The site on the GGDEF domain of the diguanylate cyclase DgcS, from Shewanella oneidensis, posed a problem of mixed chemistry. Its strands exposed nonpolar side chains, while acidic residues, an arginine and open backbone groups lay close by. A binder had to cover the greasy surface without leaving those polar groups stripped of both water and partners.

Target sequence: GSVSLIVLDLDNFKKLNDKYGHKCGDYILKEFGDIIRSSIRSTDQAFRIGGDEFVVIVQGNIHAAGLLCERIVSATNTHASFHQFGVSCSLGAAEASETMEAEQLYEQADKTLYQAKASGRNCYKLSPT

Starting 75-residue minibinder: MSQARKNLIVWLMAEILRRPLPKELKDEIRQYHRELQALAKKPGVSLKTLGAKMKAILADLKRKMKEVEARKAAQ

All structures and outcomes described here were predicted by computation, and none was measured in an experiment.

At the start, binder helix 1 laid L8, I9, L12 and I16 across target L5, F47, I49, V55 and I57. From helix 3, binder M54, K55 and L58 gathered around target F47.

## Design 1: W11Y+R19Y

Two binder residues became tyrosine. W11 had rested against target A102, E103 and Y106, while R19 had formed a salt bridge with target E53 and hydrogen bonds to Y106 and the I49 backbone. Predicted affinity was much lower than for the start, and the binder could not be placed reliably. Losing the arginine's polar network was a plausible cause, but the two mutations were not separated.

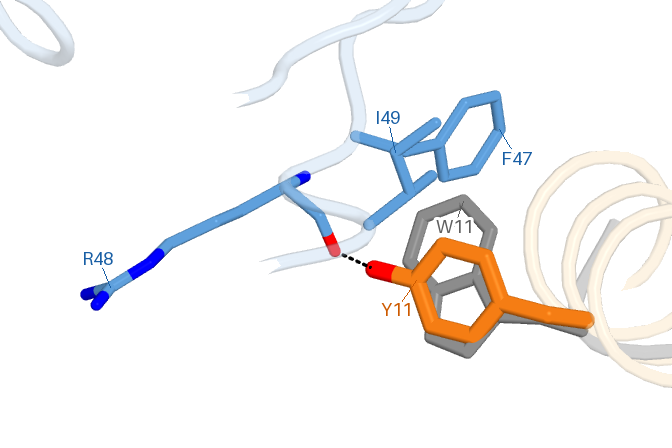
W11Y near target F47, R48 and I49, with the old binder overlaid on the new pose, the old side chain gray, the new one orange and target residues blue. These views use one predicted model apiece and draw its polar contacts as dashes; the discussion ignores those that don't recur across predictions.

## Design 2: W11M+K55F

Again from the start, methionine replaced binder W11 beside target A102, E103 and Y106, and phenylalanine replaced binder K55, which had leaned on target F47. This pair gave far lower predicted affinity. No dependable pose emerged, so contacts could not show which mutation did the harm.

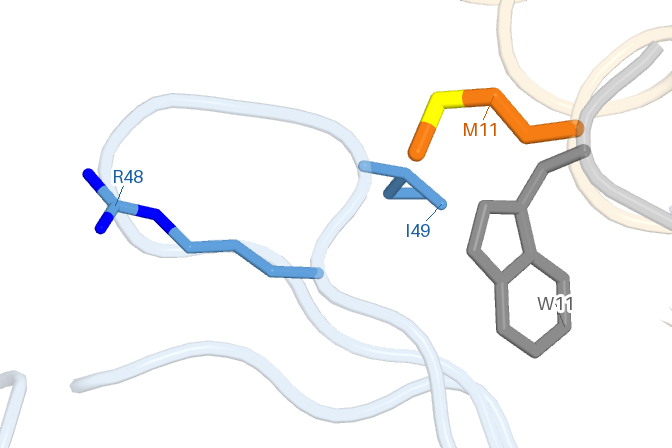
W11M with target R48 and I49, the old binder superimposed on the new pose.

## Design 3: R5Q

Binder R5, here changed to glutamine, had touched target V3, I57 and Q59 and donated hydrogen bonds to Q59 and the T43 backbone. Predicted affinity was higher, making this the best design so far.

In a shifted pose, Q5 touched target V3 and hydrogen-bonded to the G1 backbone. Binder L8 and I9 also reached target V3, and binder L12 reached target A102. The shorter, neutral side chain may have let helix 1 settle more comfortably on the nonpolar surface.

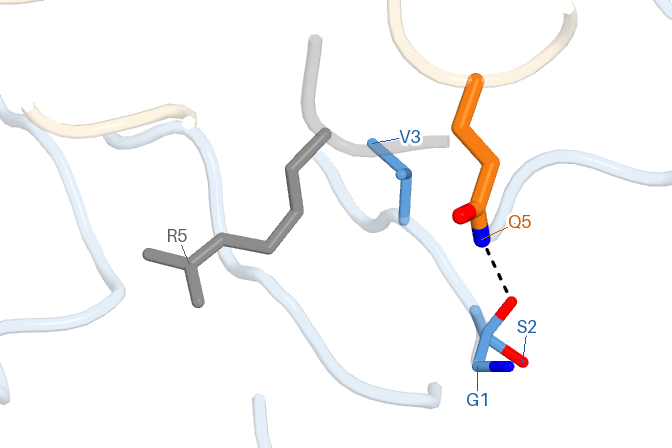
R5Q beside target G1, S2 and V3, with the old binder overlaid on the new pose.

## Design 4: K62M

Methionine replaced binder K62, which had been near target R48 at the start but had no stable target contact in the R5Q design. The result was higher predicted affinity, and K62M was carried forward.

The pose moved again, with M62 lying against target R48 and G50, and binder Q5 and L8 meeting target I57. Methionine probably suited this spot because it could lie along an arginine without bringing a second positive charge.

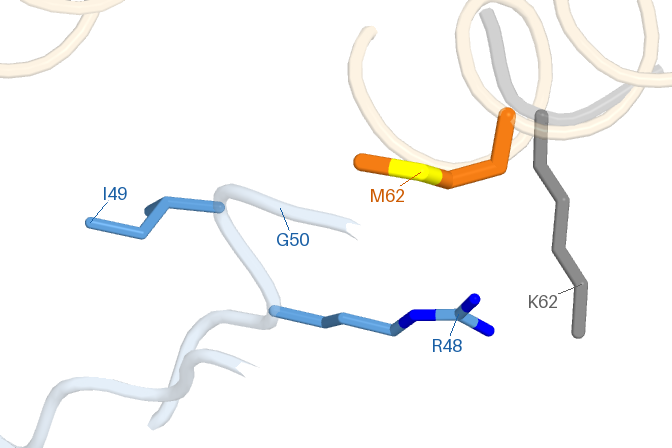
K62M beside target R48, I49 and G50, with the old binder overlaid on the new pose.

## Design 5: M62L

Binder M62, in contact with target R48 and G50, was changed to leucine. Predicted affinity dropped sharply, so methionine stayed. The pose was too uncertain for contacts to be read. Since both residues are nonpolar and similar in size, shape probably mattered: branched leucine may not have fitted where the slender, flexible methionine did.

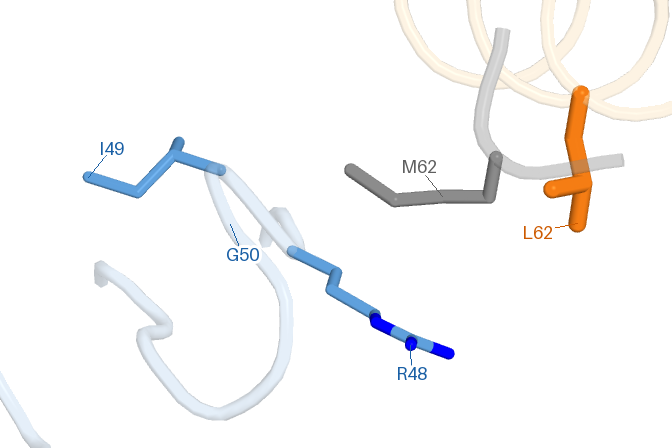
M62L with target R48, I49 and G50.

## Design 6: W11R

Arginine took the place of binder W11, whose ring had covered target A102, E103 and Y106. Predicted affinity was essentially unchanged, and the mutation was not kept.

R11 only grazed target E101 and A102, while a shift in pose brought binder I9 onto target V3 and I57. The tryptophan thus appeared dispensable here. That cast suspicion on R19Y and K55F in the earlier pairs, although those designs had a different background and different replacements for W11.

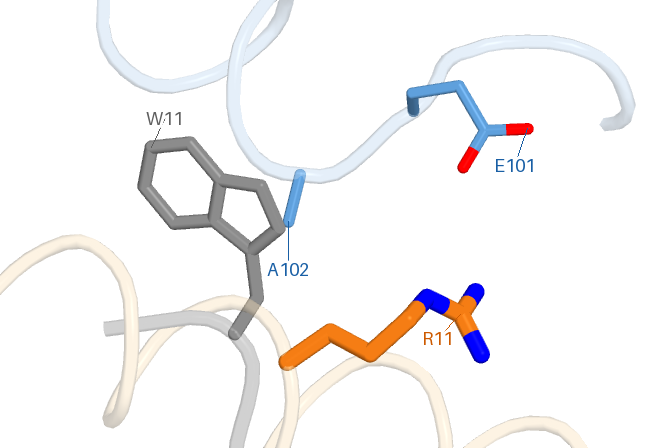
W11R near target E101 and A102, the old binder superimposed on the new pose.

## Design 7: E15W

Binder E15, which had only brushed target Y106, became tryptophan. Predicted affinity stayed level with the best design so far, which was retained.

W15 lay against target I49 and Y106, and binder R18 gained a salt bridge with target E103. However, binder I16 lost its contact with target I49, and binder R19 its hydrogen bond to target Y106. The large ring seemed to trade old interactions for new ones of similar worth.

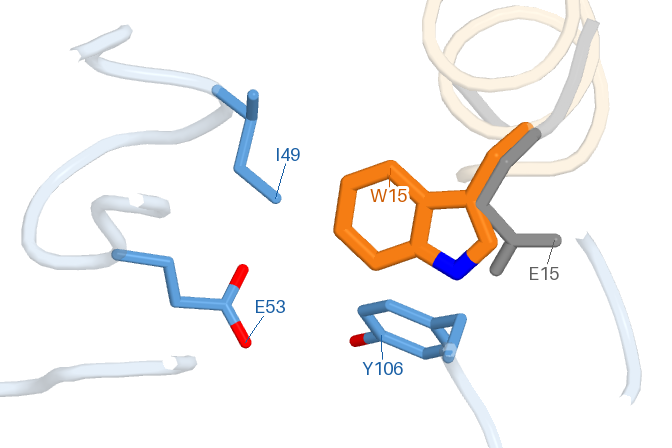
E15W with target I49, E53 and Y106.

## Design 8: G51M+K66Y

Both mutations fell in binder helix 3, where G51 had lightly touched target Q45 and F47, and K66 had formed a salt bridge with target D26. Together they made predicted affinity much lower, and neither was kept. No trustworthy pose was found. Methionine may have crowded a gap that only glycine fitted, or the lost charge pair may have mattered.

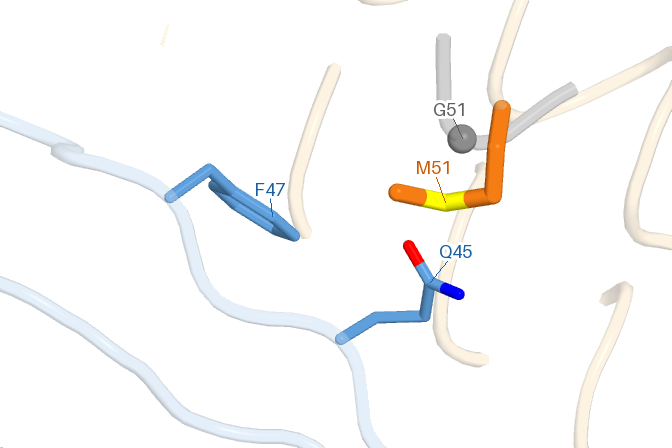
G51M beside target Q45 and F47.

## Design 9: L12F

Phenylalanine replaced binder L12, which had sat on target V55 in the middle of the nonpolar face of helix 1. Predicted affinity was far lower, and leucine was retained. The binder had no well-defined placement, perhaps because a rigid ring at this central position held the helix off the target's strands.

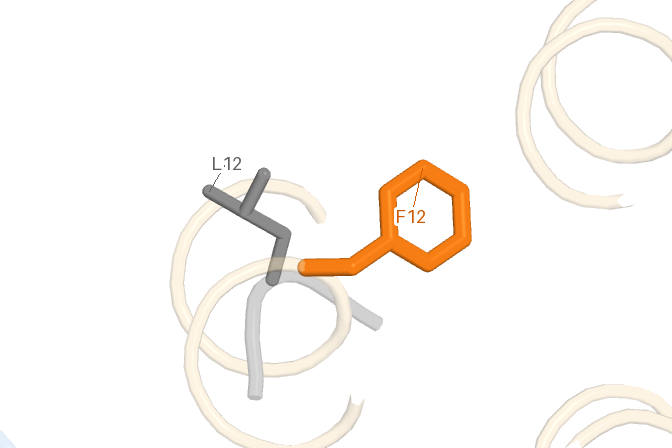
L12F with the old binder overlaid on the new pose and no target residue near enough to draw.

## Design 10: V68L

Binder V68, late in helix 3 and without a lasting target contact, became leucine. There was no appreciable change in predicted affinity, and valine stayed. L68 likewise made no stable contact. A few contacts appeared elsewhere, but a conservative change away from the interface apparently mattered little.

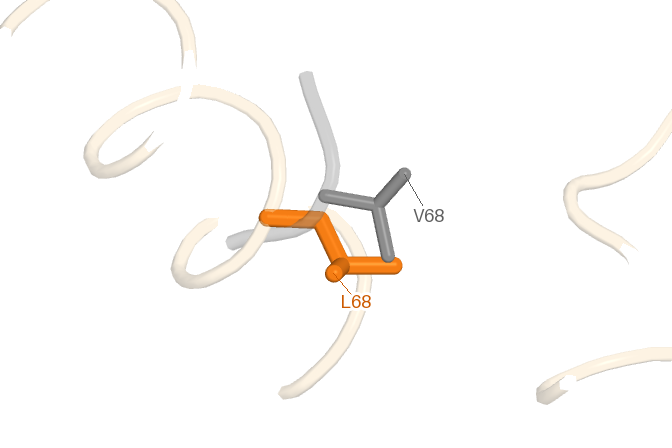
V68L, with no target residue close enough to be shown.

## Design 11: E15Y+P20H

In binder helix 1, tyrosine replaced E15, which had skimmed target Y106, and histidine replaced P20, which had no regular partner on the target. Predicted affinity came out higher, and both mutations joined R5Q+K62M in the best design so far.

The pose shifted, placing Y15 against target E103 and Y106. H20 met target I49, E53 and Y106 and hydrogen-bonded to E53. Rings bearing polar groups plausibly suited this border between nonpolar and acidic surface, and removing proline may also have relaxed the end of the helix. Neither mutation was tested alone, so the credit belonged to the pair.

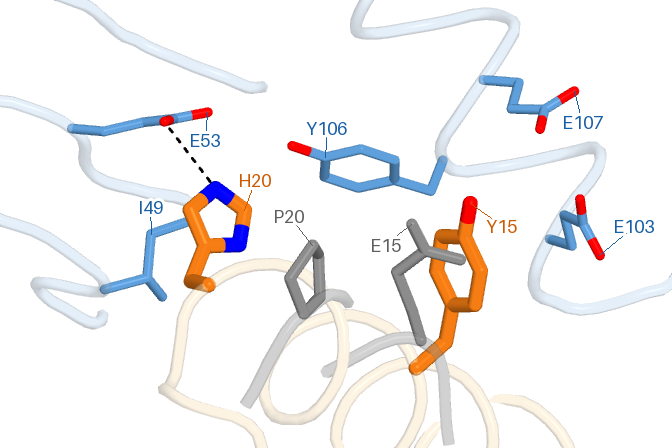
E15Y+P20H among target I49, E53, E103, Y106 and E107, with the old binder overlaid on the new pose.

## Design 12: M1E

The binder's first residue, M1, had rested on target Q59 and was changed to glutamate. Much lower predicted affinity followed, and the mutation was dropped.

E1 found no stable partner. Binder L47 also lost contact with target Q45 and Q59, and binder H20 no longer lay against target Y106, although other helix 1 contacts formed. A charge may have been poorly tolerated near the nonpolar patch, but the contacts did not fully explain so large a loss.

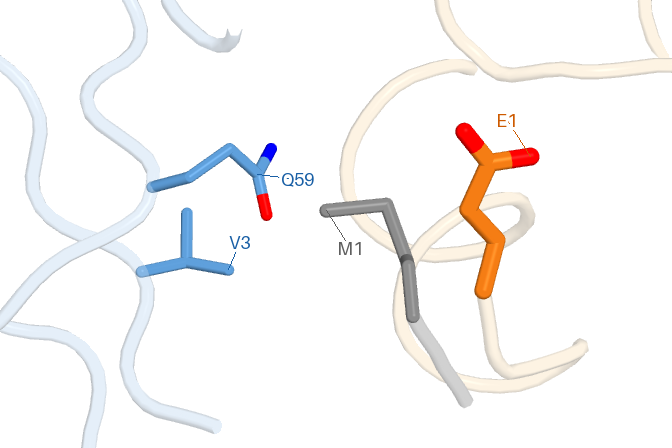
M1E near target V3 and Q59.

## Design 13: M54F

Binder M54, one of the helix 3 residues touching target F47, became phenylalanine. Predicted affinity rose, and this became the best design so far.

F54 kept the same partner, now with one aromatic ring against another, which may have made a firmer fit. Elsewhere, binder L12, Y15 and L47 gained contacts with target I57, E107 and D44, respectively, while binder M1, M13 and I16 lost some packing.

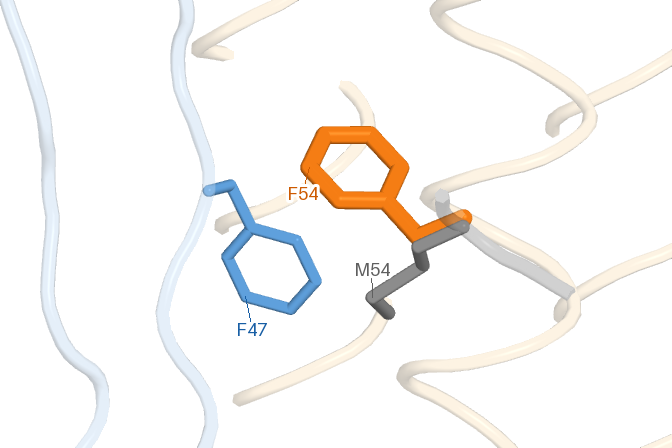
M54F beside target F47.

## Design 14: A52Y

Tyrosine replaced binder A52, which had made only glancing contact with target Q45. Predicted affinity was about the same, so alanine was retained. Y52 hardly reached target Q45 either, although binder K55 gained a hydrogen bond to it. The added ring probably pointed mostly into solvent.

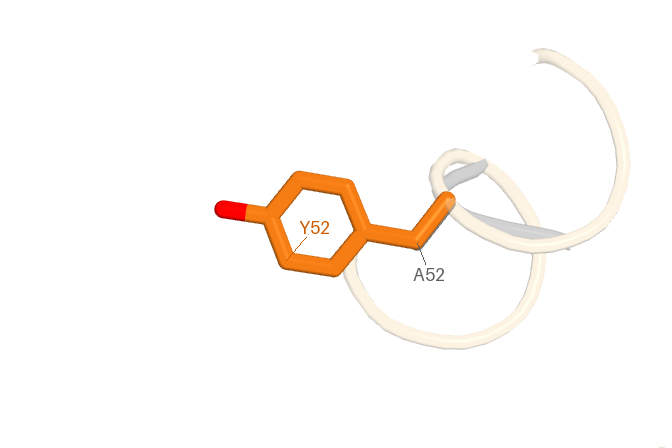
A52Y, with no target residue within drawing distance.

## What the predictions favored

The best design overall was design 13, carrying R5Q+E15Y+P20H+M54F+K62M. Its predicted affinity was much higher than that of the start, and its interface was modelled with confidence.

Final sequence: MSQAQKNLIVWLMAYILRRHLPKELKDEIRQYHRELQALAKKPGVSLKTLGAKFKAILADLMRKMKEVEARKAAQ

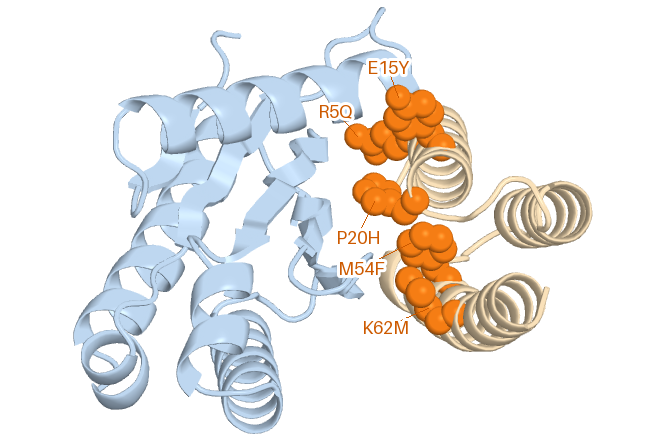
The whole final complex, with the target pale blue, the binder pale orange and side chains that differ from the start as orange spheres.

The predictions favored an aliphatic core on binder helix 1, where L8, I9, L12 and I16 covered target V3, L5, I49, I57, A102 and Y106. At one end, neutral binder Q5 was preferred to arginine beside target G1 and V3. At the other, the acidic rim was met by polar rings and a positive charge. Binder Y15 hydrogen-bonded to target E107, binder H20 did so to target E53 and Y106, and binder R19 paired with target E107 and D110.

On helix 3, the favored arrangement put aromatic F54, flanked by K55 and L58, against target F47. Binder L47 lay by target D44, Q45, I57 and Q59, and the flexible, uncharged binder M62 rested on target I49.

Larger side chains at binder positions 52 and 68 brought no predicted benefit. The binder changes to avoid, by these predictions, were phenylalanine at position 12, leucine at 62 and glutamate at 1, along with the pairs W11Y+R19Y, W11M+K55F and G51M+K66Y.